Editing a nanobody against a RidA family protein

The target is a RidA family protein from Mycobacteriales, or possibly one domain of it. The site consists mostly of loops, including a stretch near the N-terminus, together with one face of a helix.

Target sequence: MAAQDDRGYSPVVRVGDHAWASGVVALDDSGEVVGGSDTYAQAIAVFEGVDNALSAVRLSIKDVVQTRIFLAPEAEWSGAARAFKEVFATILPAATMVRVHSLALPELQIEVEVTAVDRG

Starting nanobody sequence: EVQLVESGGGVVQPGGSLRLSCAASGFTFPIIAMYWYRQAAGIERELIASITISGSTKYVDSVKGRFTISRDNSENTMYLQMNSLRAEDTGLYYCAALGVDTIRGTVVGPFLYWGQGTLVTVSS

Modelled complex:
């Protein structure tokens, strides 16, 4: 992992039992979009990425208590909602979903940040 | 002290060519993609070409076939070869780089770094 001081943020911050993950997008480590132009497919990839990011602080997607979902202008709302329901049906986190002017790259349709709590 | 420095802009006649360079320095993490954006007067900045660390390239239709993006990963330098230039190609050309953290192959916190721009003027 590169030093975080050059960017001013951390991928995941854990303080005690609480963790905050920076926004996850549907990109792989080669810079390619995962899920193509399909909002549902990108959302599924992003939620798997949330689980991966939380693993760095010994948590998982089951520990998520709050989500904030940011959709690109062209993203299909119903595709994101369907993916969310499939992934979080038994976890039931607090949720916000909104449409924004743009994400970091034109091909990205969804970005998700989360808060997680280790409930023991 | 992350820096992106563009060079190669200038004045050129229609039909002419220019080669832009973007040198990246001060990065302590991988640059997984680099981009050229262009901004004409009174218009929002637009992405025109991209190249990933694996070498995958993309172009907008208005430059496809005339512009070629390339990248030297050993020097963290990106280039834009611009051929068959037209008056509508006039504008400020910006280099951008995607610096990211990854966790188990997942990109977290994508952040774009920007250069200051280099001016291209196509005029007779």
């Amino acid at each position: 992992m590169a030093a975080q001081d050059d960017r001013g943020y951390s991928p995941v911050v854990r303080v005690g039992d609480h963790a905050w993950a920076s926004g996850v997008v549907a990109l792989d480590d080669s810079g390619e979009v995962v899920g193509g132009s399909d909002t549902y497919a990108q959302a599924i990839a992003v939620f798997e990425g949330v689980d991966n990011a939380l693993s760095a602080v010994r948590l998982s997607i089951k520990d998520v208590v709050q989500t904030r979902i940011f959709l690109a202008p062209e993203a299909e709302w119903s595709g994101a909602a369907r993916a969310f329901k499939e992934v979080f049906a038994t976890i039931l986190p607090a949720a916000t979903m909104v449409r924004v002017h743009s994400l970091a790259l034109p091909e990205l349709q969804i970005e998700v940040e989360v808060t997680a709590v280790d409930r023991g | 002290e992350v820096q992106l420095v563009e060079s190669g802009g200038g004045v050129v006649q229609p039909g002419g060519s220019l080669r832009l360079s973007c040198a990246a320095s001060g990065f302590t993490f991988p640059i997984i993609a680099m981009y050229w954006y262009r901004q004409a007067a009174g218009i929002e900045r637009e992405l025109i070409a991209s190249i990933t660390i694996s070498g995958s390239t993309k172009y907008v239709d208005s430059v496809k076939g005339r512009f070629t993006i390339s990248r030297d990963n050993s020097e963290n330098t990106m280039y834009l070869q611009m051929n068959s230039l037209r008056a509508e190609d006039t504008g400020l050309y910006y280099c951008a780089a995607l610096g990211v953290d990854t966790i188990r192959g997942t990109v977290v916190g994508p952040f774009l770094y920007w250069g200051q721009g280099t001016l291209v003027t196509v005029s007779s």

All structures and effects on binding described here are computed, not measured. Residues are numbered sequentially along each chain, without an antibody numbering scheme, and edits are always to the binder.

At the start, the binder's CDR3 loop supplies most of the interface, reaching target residues R7 to P11, S22 to D29 and the helix from G49 to A56. CDR1 touches target residues including R7, G31 and L105, while CDR2 meets target S30 to E32 and E107. Each variant is made from the current lead, the best design so far.

The first variant combines F29R in CDR1 with Y113L in CDR3, replacing aromatic rings that rest against target R7. For this variant, the predicted strength of binding persists, and the starting design remains the lead. R29 hydrogen-bonds to the backbone of target Q4 but brings a positive charge near R7, which L113 hardly reaches. The new bond may offset these costs.

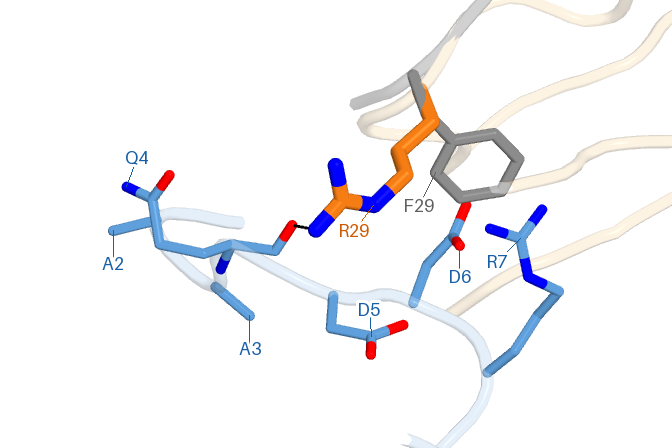
F29R near target Q4 and R7, with the old side chain in gray, the new one in orange and target residues in blue. In every panel, a dashed line is a polar contact in that particular model; the text counts only contacts that most of the models share.

Next come I53S in CDR2, where isoleucine lies against target S30, and D101L in CDR3, where aspartate forms a salt bridge with target R7 and touches P11. In comparison to the current lead, this binder shows a gain in predicted affinity, and both edits are carried forward. S53 only grazes S30, while L101 nestles among target D5, R7, Y9, S10 and P11. Broader packing plausibly makes up for the salt bridge, though either edit could supply the gain.

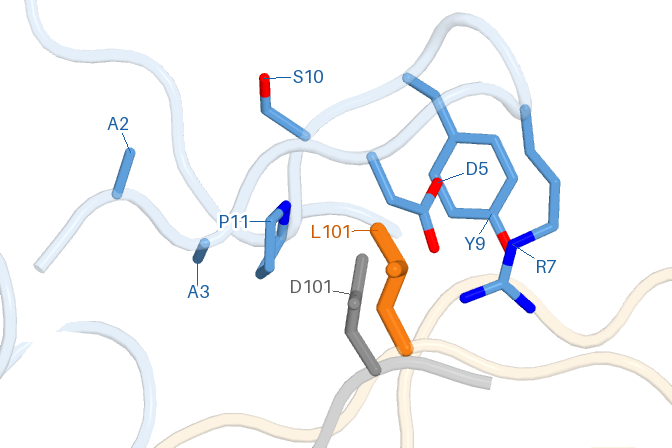
D101L among target D5, R7, Y9, S10 and P11.

S53R, L101D and P110V then alter those same positions and a CDR3 proline that sits on target V25 and A104. This variant is predicted to bind about as well as the lead, which stays. R53 makes a backbone hydrogen bond with target S30, D101 regains its salt bridge, and V110 keeps the proline's partners. Added CDR2 bonds to target E32 may help balance the lost leucine packing.

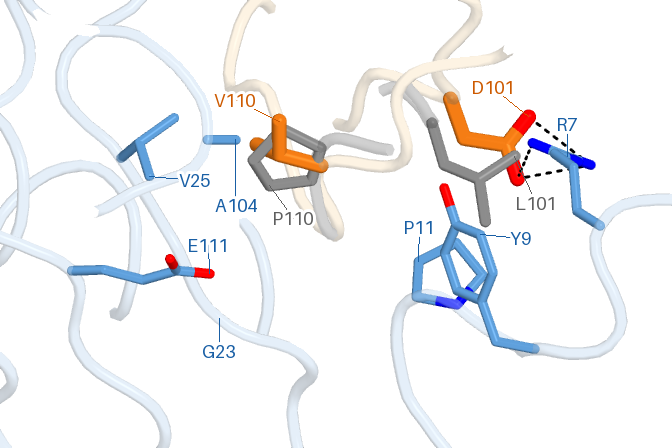
L101D and P110V with target R7, P11, V25 and A104.

F29Q removes a ring from target R7, and G109W enlarges a CDR3 glycine whose backbone hydrogen-bonds to target Y9 and G23. For this pair, the computed strength of binding shrinks. Q29 makes little contact, and W109 leans on Y9 but loses the hydrogen bond to it. There may be too little room for tryptophan, although the lost phenylalanine could also matter.

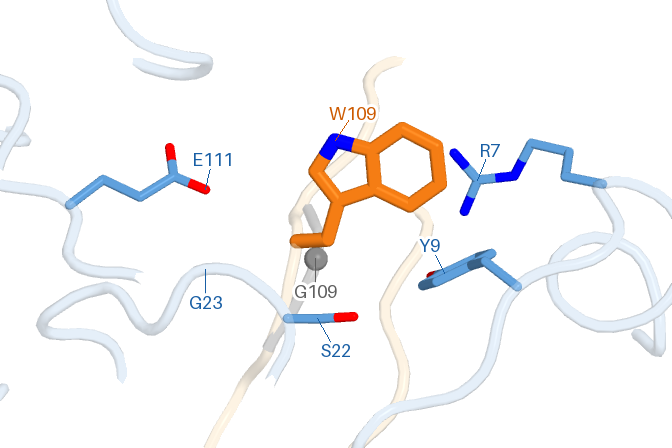
G109W beside target Y9, S22 and G23.

Y35W changes a CDR1 residue touching target L105, while R104L replaces a CDR3 arginine that lies along target N52 and A56 and hydrogen-bonds to S55. Against the current lead, the binder carrying both shows a predicted loss of affinity. W35 still meets L105, but L104 scarcely reaches the helix. Leucine is shorter and has no side-chain hydrogen-bond donor, yet the bulk of W35 is an equally possible cause.

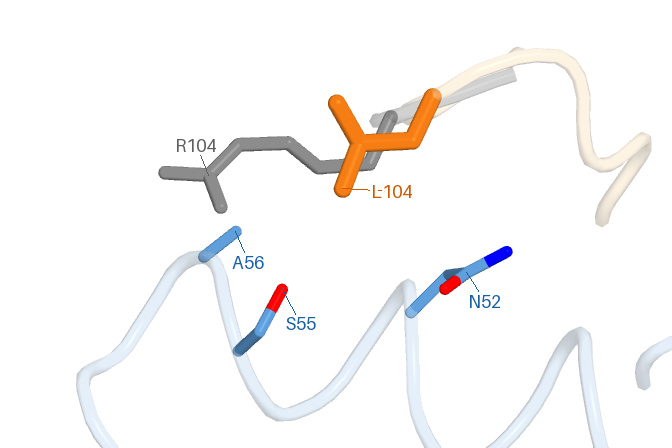
R104L facing target N52, S55 and A56.

In the following variant, S54N alters a CDR2 serine that brushes target E32, and I103Q alters a CDR3 isoleucine seated among target P11, A53 and A56. It is predicted to bind the target worse. N54 remains peripheral, and Q103 occupies the same patch as before. The likely cost is that a polar amide gives up water to sit against nonpolar side chains.

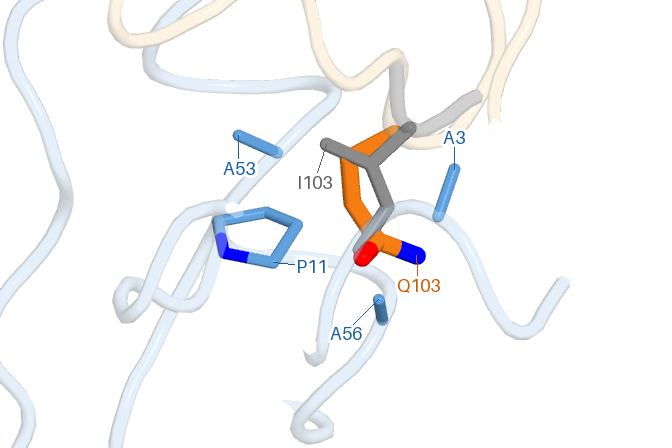
I103Q with target P11, A53 and A56.

T106Y and V107I change neighbors in CDR3. The threonine touches target V24 and bonds to the G49 backbone, and the valine touches target L27 and D28 and pairs with the V25 backbone. The modelled strength of binding falls. Y106 reaches target E48 and N52 and I107 packs against V25, but both of those hydrogen bonds disappear. Larger side chains may unseat this part of the loop.

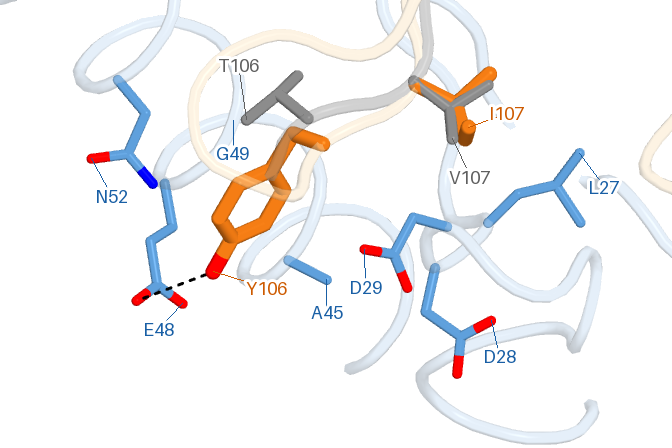
T106Y and V107I near target L27, D28, E48, G49 and N52.

L101D and P110V now return without S53R, replacing the leucine spread over the target's N-terminal stretch and the proline on target V25 and A104. Relative to the current lead, predicted affinity is essentially unchanged, and neither edit is kept. D101 again trades packing for the R7 salt bridge, and V110 sits where proline did. Both edits could be nearly neutral, or their effects could cancel.

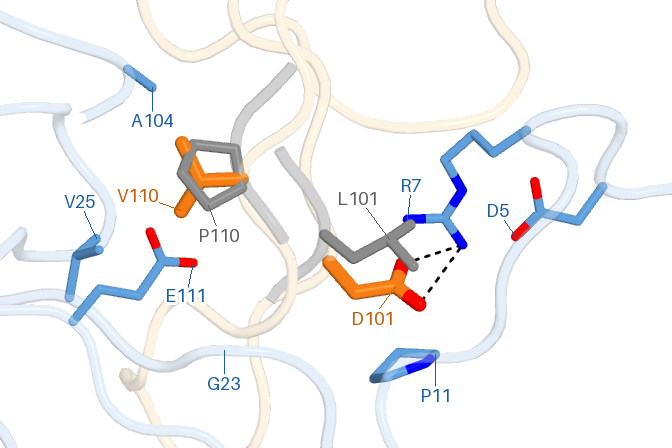
L101D and P110V beside target D5, R7, P11, V25 and A104.

I32E and I103E put glutamates in place of a CDR1 isoleucine on target G31 and the CDR3 isoleucine on target P11, A53 and A56. This variant is expected to bind less well. E32 of the binder only skims target D29 and S30, while E103 stays on the nonpolar patch. Burying a charge there is probably costly, in line with the glutamine result, though neither position 103 edit is tested alone.

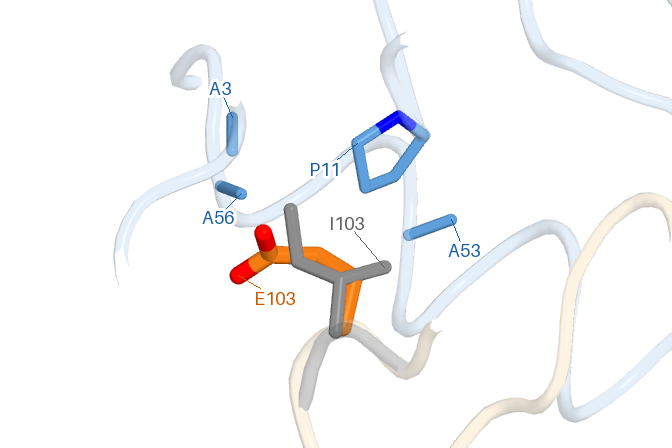
I103E against target P11, A53 and A56.

V107H replaces the valine beside target L27 and D28, and G109L replaces the glycine bonded to target Y9 and G23. For this variant, predicted binding weakens. Yet H107 adds hydrogen bonds to target D28 and D29, and L109 keeps the glycine's backbone bonds. The contacts do not explain the loss, though strain from replacing glycine is possible.

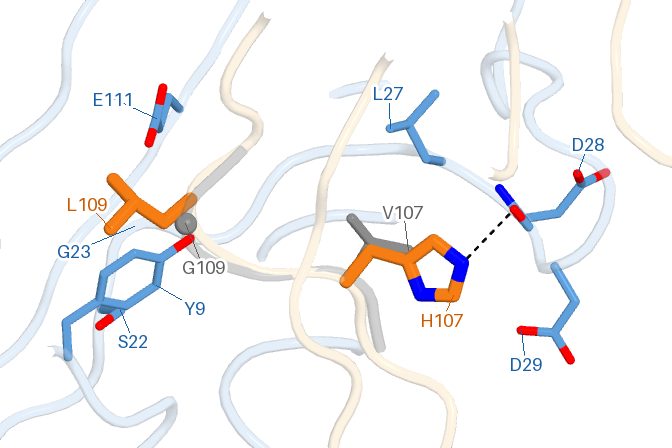
V107H and G109L with target Y9, G23, D28 and D29.

V100A and F111L shorten two CDR3 residues, one bonded through its backbone to target R7 and the other resting on target Y9. Compared with the current lead, this binder shows about the same computed affinity, so the lead stays. A100 loses the bond, L111 shifts to R7, and CDR2 gains hydrogen bonds to target S30 and E32. These changes appear to balance.

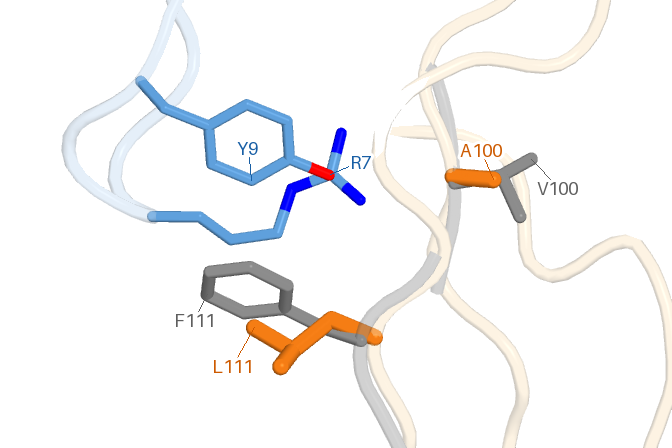
V100A and F111L near target R7 and Y9.

S56N changes a CDR2 serine hydrogen-bonded to target E32, and T102L changes a CDR3 threonine in faint contact with target P11 and D29. The variant is predicted to bind the target better and becomes the current lead. N56 keeps the bond and also packs against E32, binder T52 engages that glutamate too, and L102 settles against D29. A closer fit at either site could account for the gain.

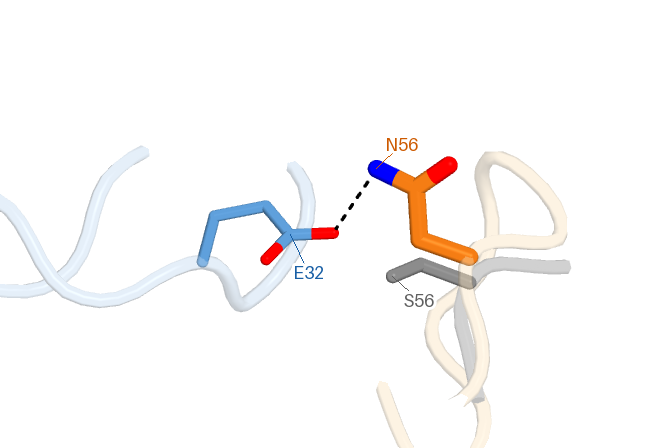
S56N next to target E32.

On this lead, F29Q replaces a ring that now lacks any consistent target contact, and V100Y replaces the valine whose backbone bonds to target R7. The predicted strength of binding drops sharply. No reliable bound arrangement emerges, so there are no new contacts to interpret. One possibility is that the pair disturbs how CDR1 and CDR3 support each other.

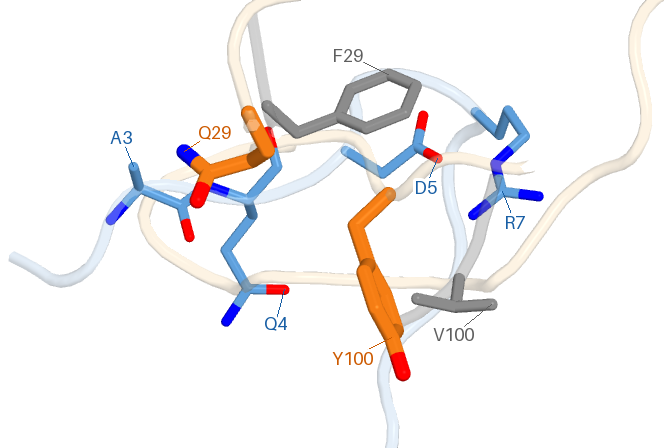
V100Y and F29Q laid onto the earlier design's pose, near target Q4, D5 and R7.

P110D and F111L alter the proline on target V25 and A104 and the phenylalanine now lying against target R7. Next to the current lead, this binder shows a loss of modelled affinity. D110 leaves A104 and sits close to target E111, while binder L111 slips off R7. Repulsion between the carboxylates is a likely cause, especially as F111L was tolerated in an earlier pairing.

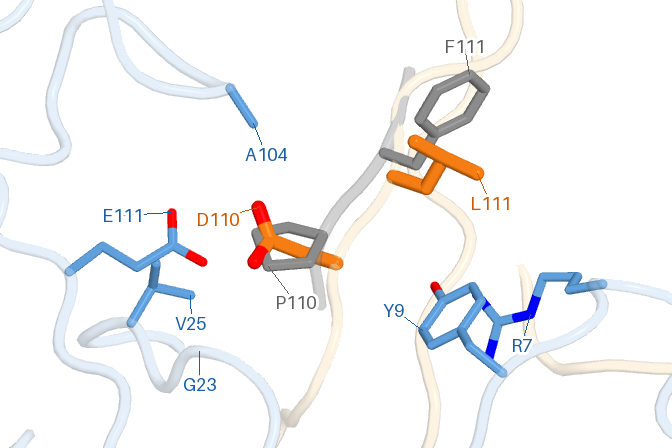
P110D and F111L with target R7, V25, A104 and E111.

L101D is next paired with G109H, changing the leucine on target Y9, S10 and P11 and the glycine bonded to target Y9 and G23. The variant is predicted to bind more weakly. D101 recovers the salt bridge to target R7, but H109 presses against target Y9 and S22 and loses its Y9 bond, and contacts with the helix thin out. Since other L101D variants held level, crowding at position 109 is the stronger suspect.

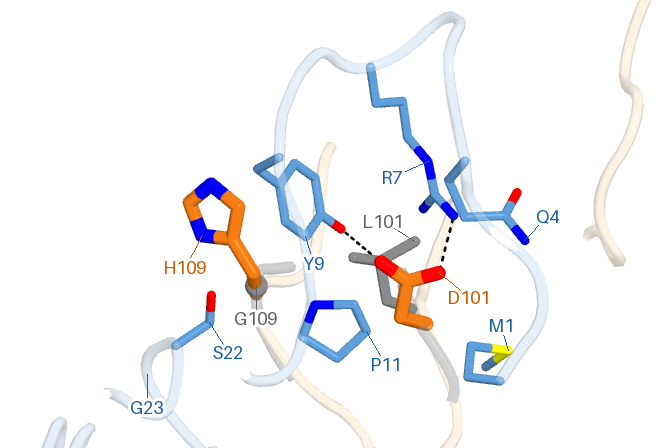
L101D and G109H among target R7, Y9, P11, S22 and G23.

R104G, V108T and F111Y all fall in CDR3, at the arginine on the target helix, the valine on target P11, S22 and V24, and the ring on target R7. Computed binding strength holds steady, and the lead is unchanged. G104 gives up most helix contact, T108 adds target G23, and Y111 stays on R7. New backbone bonds to target Q4, R7 and V25 may compensate, so the arginine seems dispensable in this setting.

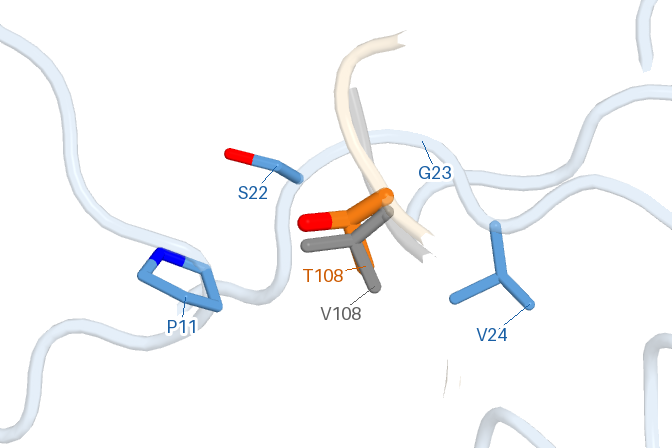
V108T with target P11, S22, G23 and V24.

V100Y, P110V and F111Y come together next, at the valine and phenylalanine that contact target R7 and the proline on target V25 and A104. In comparison to the current lead, this binder gains predicted affinity, and all three edits are kept. The Y100 backbone bonds to target D5, V110 and Y111 retain their partners, and binder L102 and G109 add backbone bonds to target Q4 and R7, respectively. The loop may seat better as a whole. V100Y also featured in a large predicted loss, so its accompanying edits seem to matter.

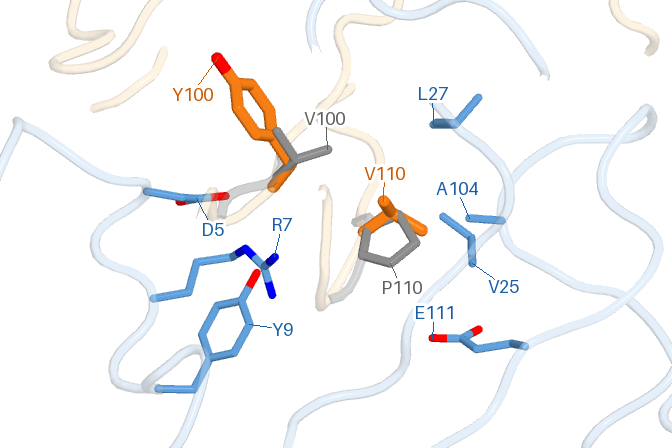
P110V and V100Y near target D5, R7, V25 and A104.

L102Y, G109M and Y111D replace the leucine on target D29, the glycine bonded to target R7, Y9 and G23, and the tyrosine on R7. This variant is predicted to bind far worse. Y102 loses its backbone bond to target Q4, M109 loses those to R7 and Y9, and D111 hardly meets R7 despite its opposite charge. Together the edits probably loosen the hold on the N-terminal stretch.

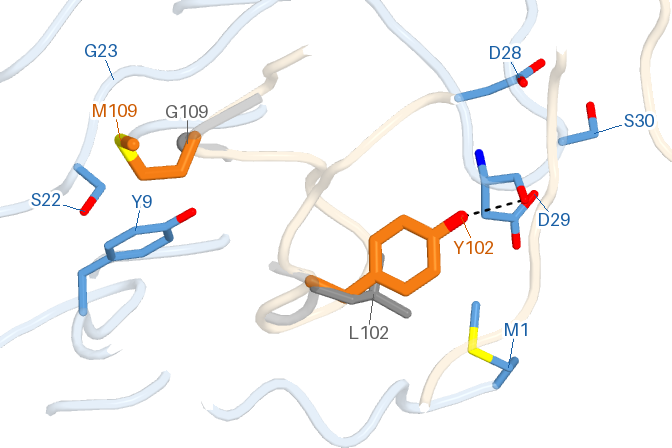
G109M and L102Y beside target M1, Y9, G23 and D29.

The best design overall carries I53S, S56N, V100Y, D101L, T102L, P110V and F111Y. It is predicted to bind far better than the start, with a confidently modelled interface.

Final sequence: EVQLVESGGGVVQPGGSLRLSCAASGFTFPIIAMYWYRQAAGIERELIASITSSGNTKYVDSVKGRFTISRDNSENTMYLQMNSLRAEDTGLYYCAALGYLLIRGTVVGVYLYWGQGTLVTVSS

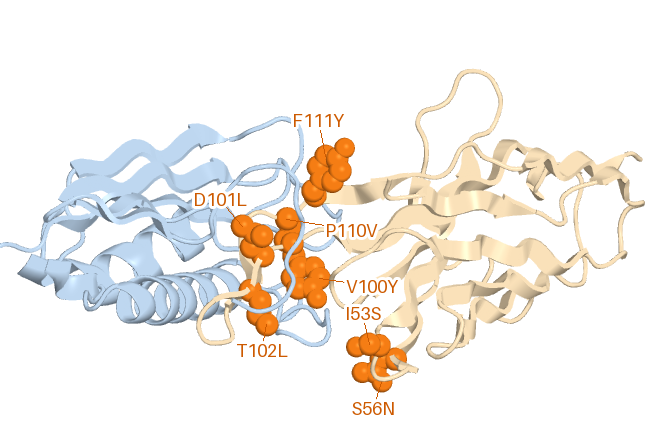
The final complex, with the target in pale blue, the binder in pale orange and side chains that differ from the start as orange spheres.

For this target, the predictions favor a CDR3 that combines backbone hydrogen bonds with closely fitted nonpolar side chains. Because edits always came in groups, each preference is an inference. The clearest is glycine at binder position 109, bonded to target R7, Y9 and G23, since every variant with a larger residue there loses predicted affinity. Around it, the favored binder has isoleucine at 103 on the nonpolar patch, compact branched residues at 106 to 108, valine or proline at 110, leucines at 101 and 102, and a ring at 111 against target R7. In CDR2, it offers neutral hydrogen-bond donors at 52 and 56 to target E32.

The predictions disfavor polar or charged residues at binder position 103, added bulk at 106, 107 and 109, and an acid at 110 near target E111. They also give little reason to prefer a salt bridge to target R7 over good packing and intact backbone bonds.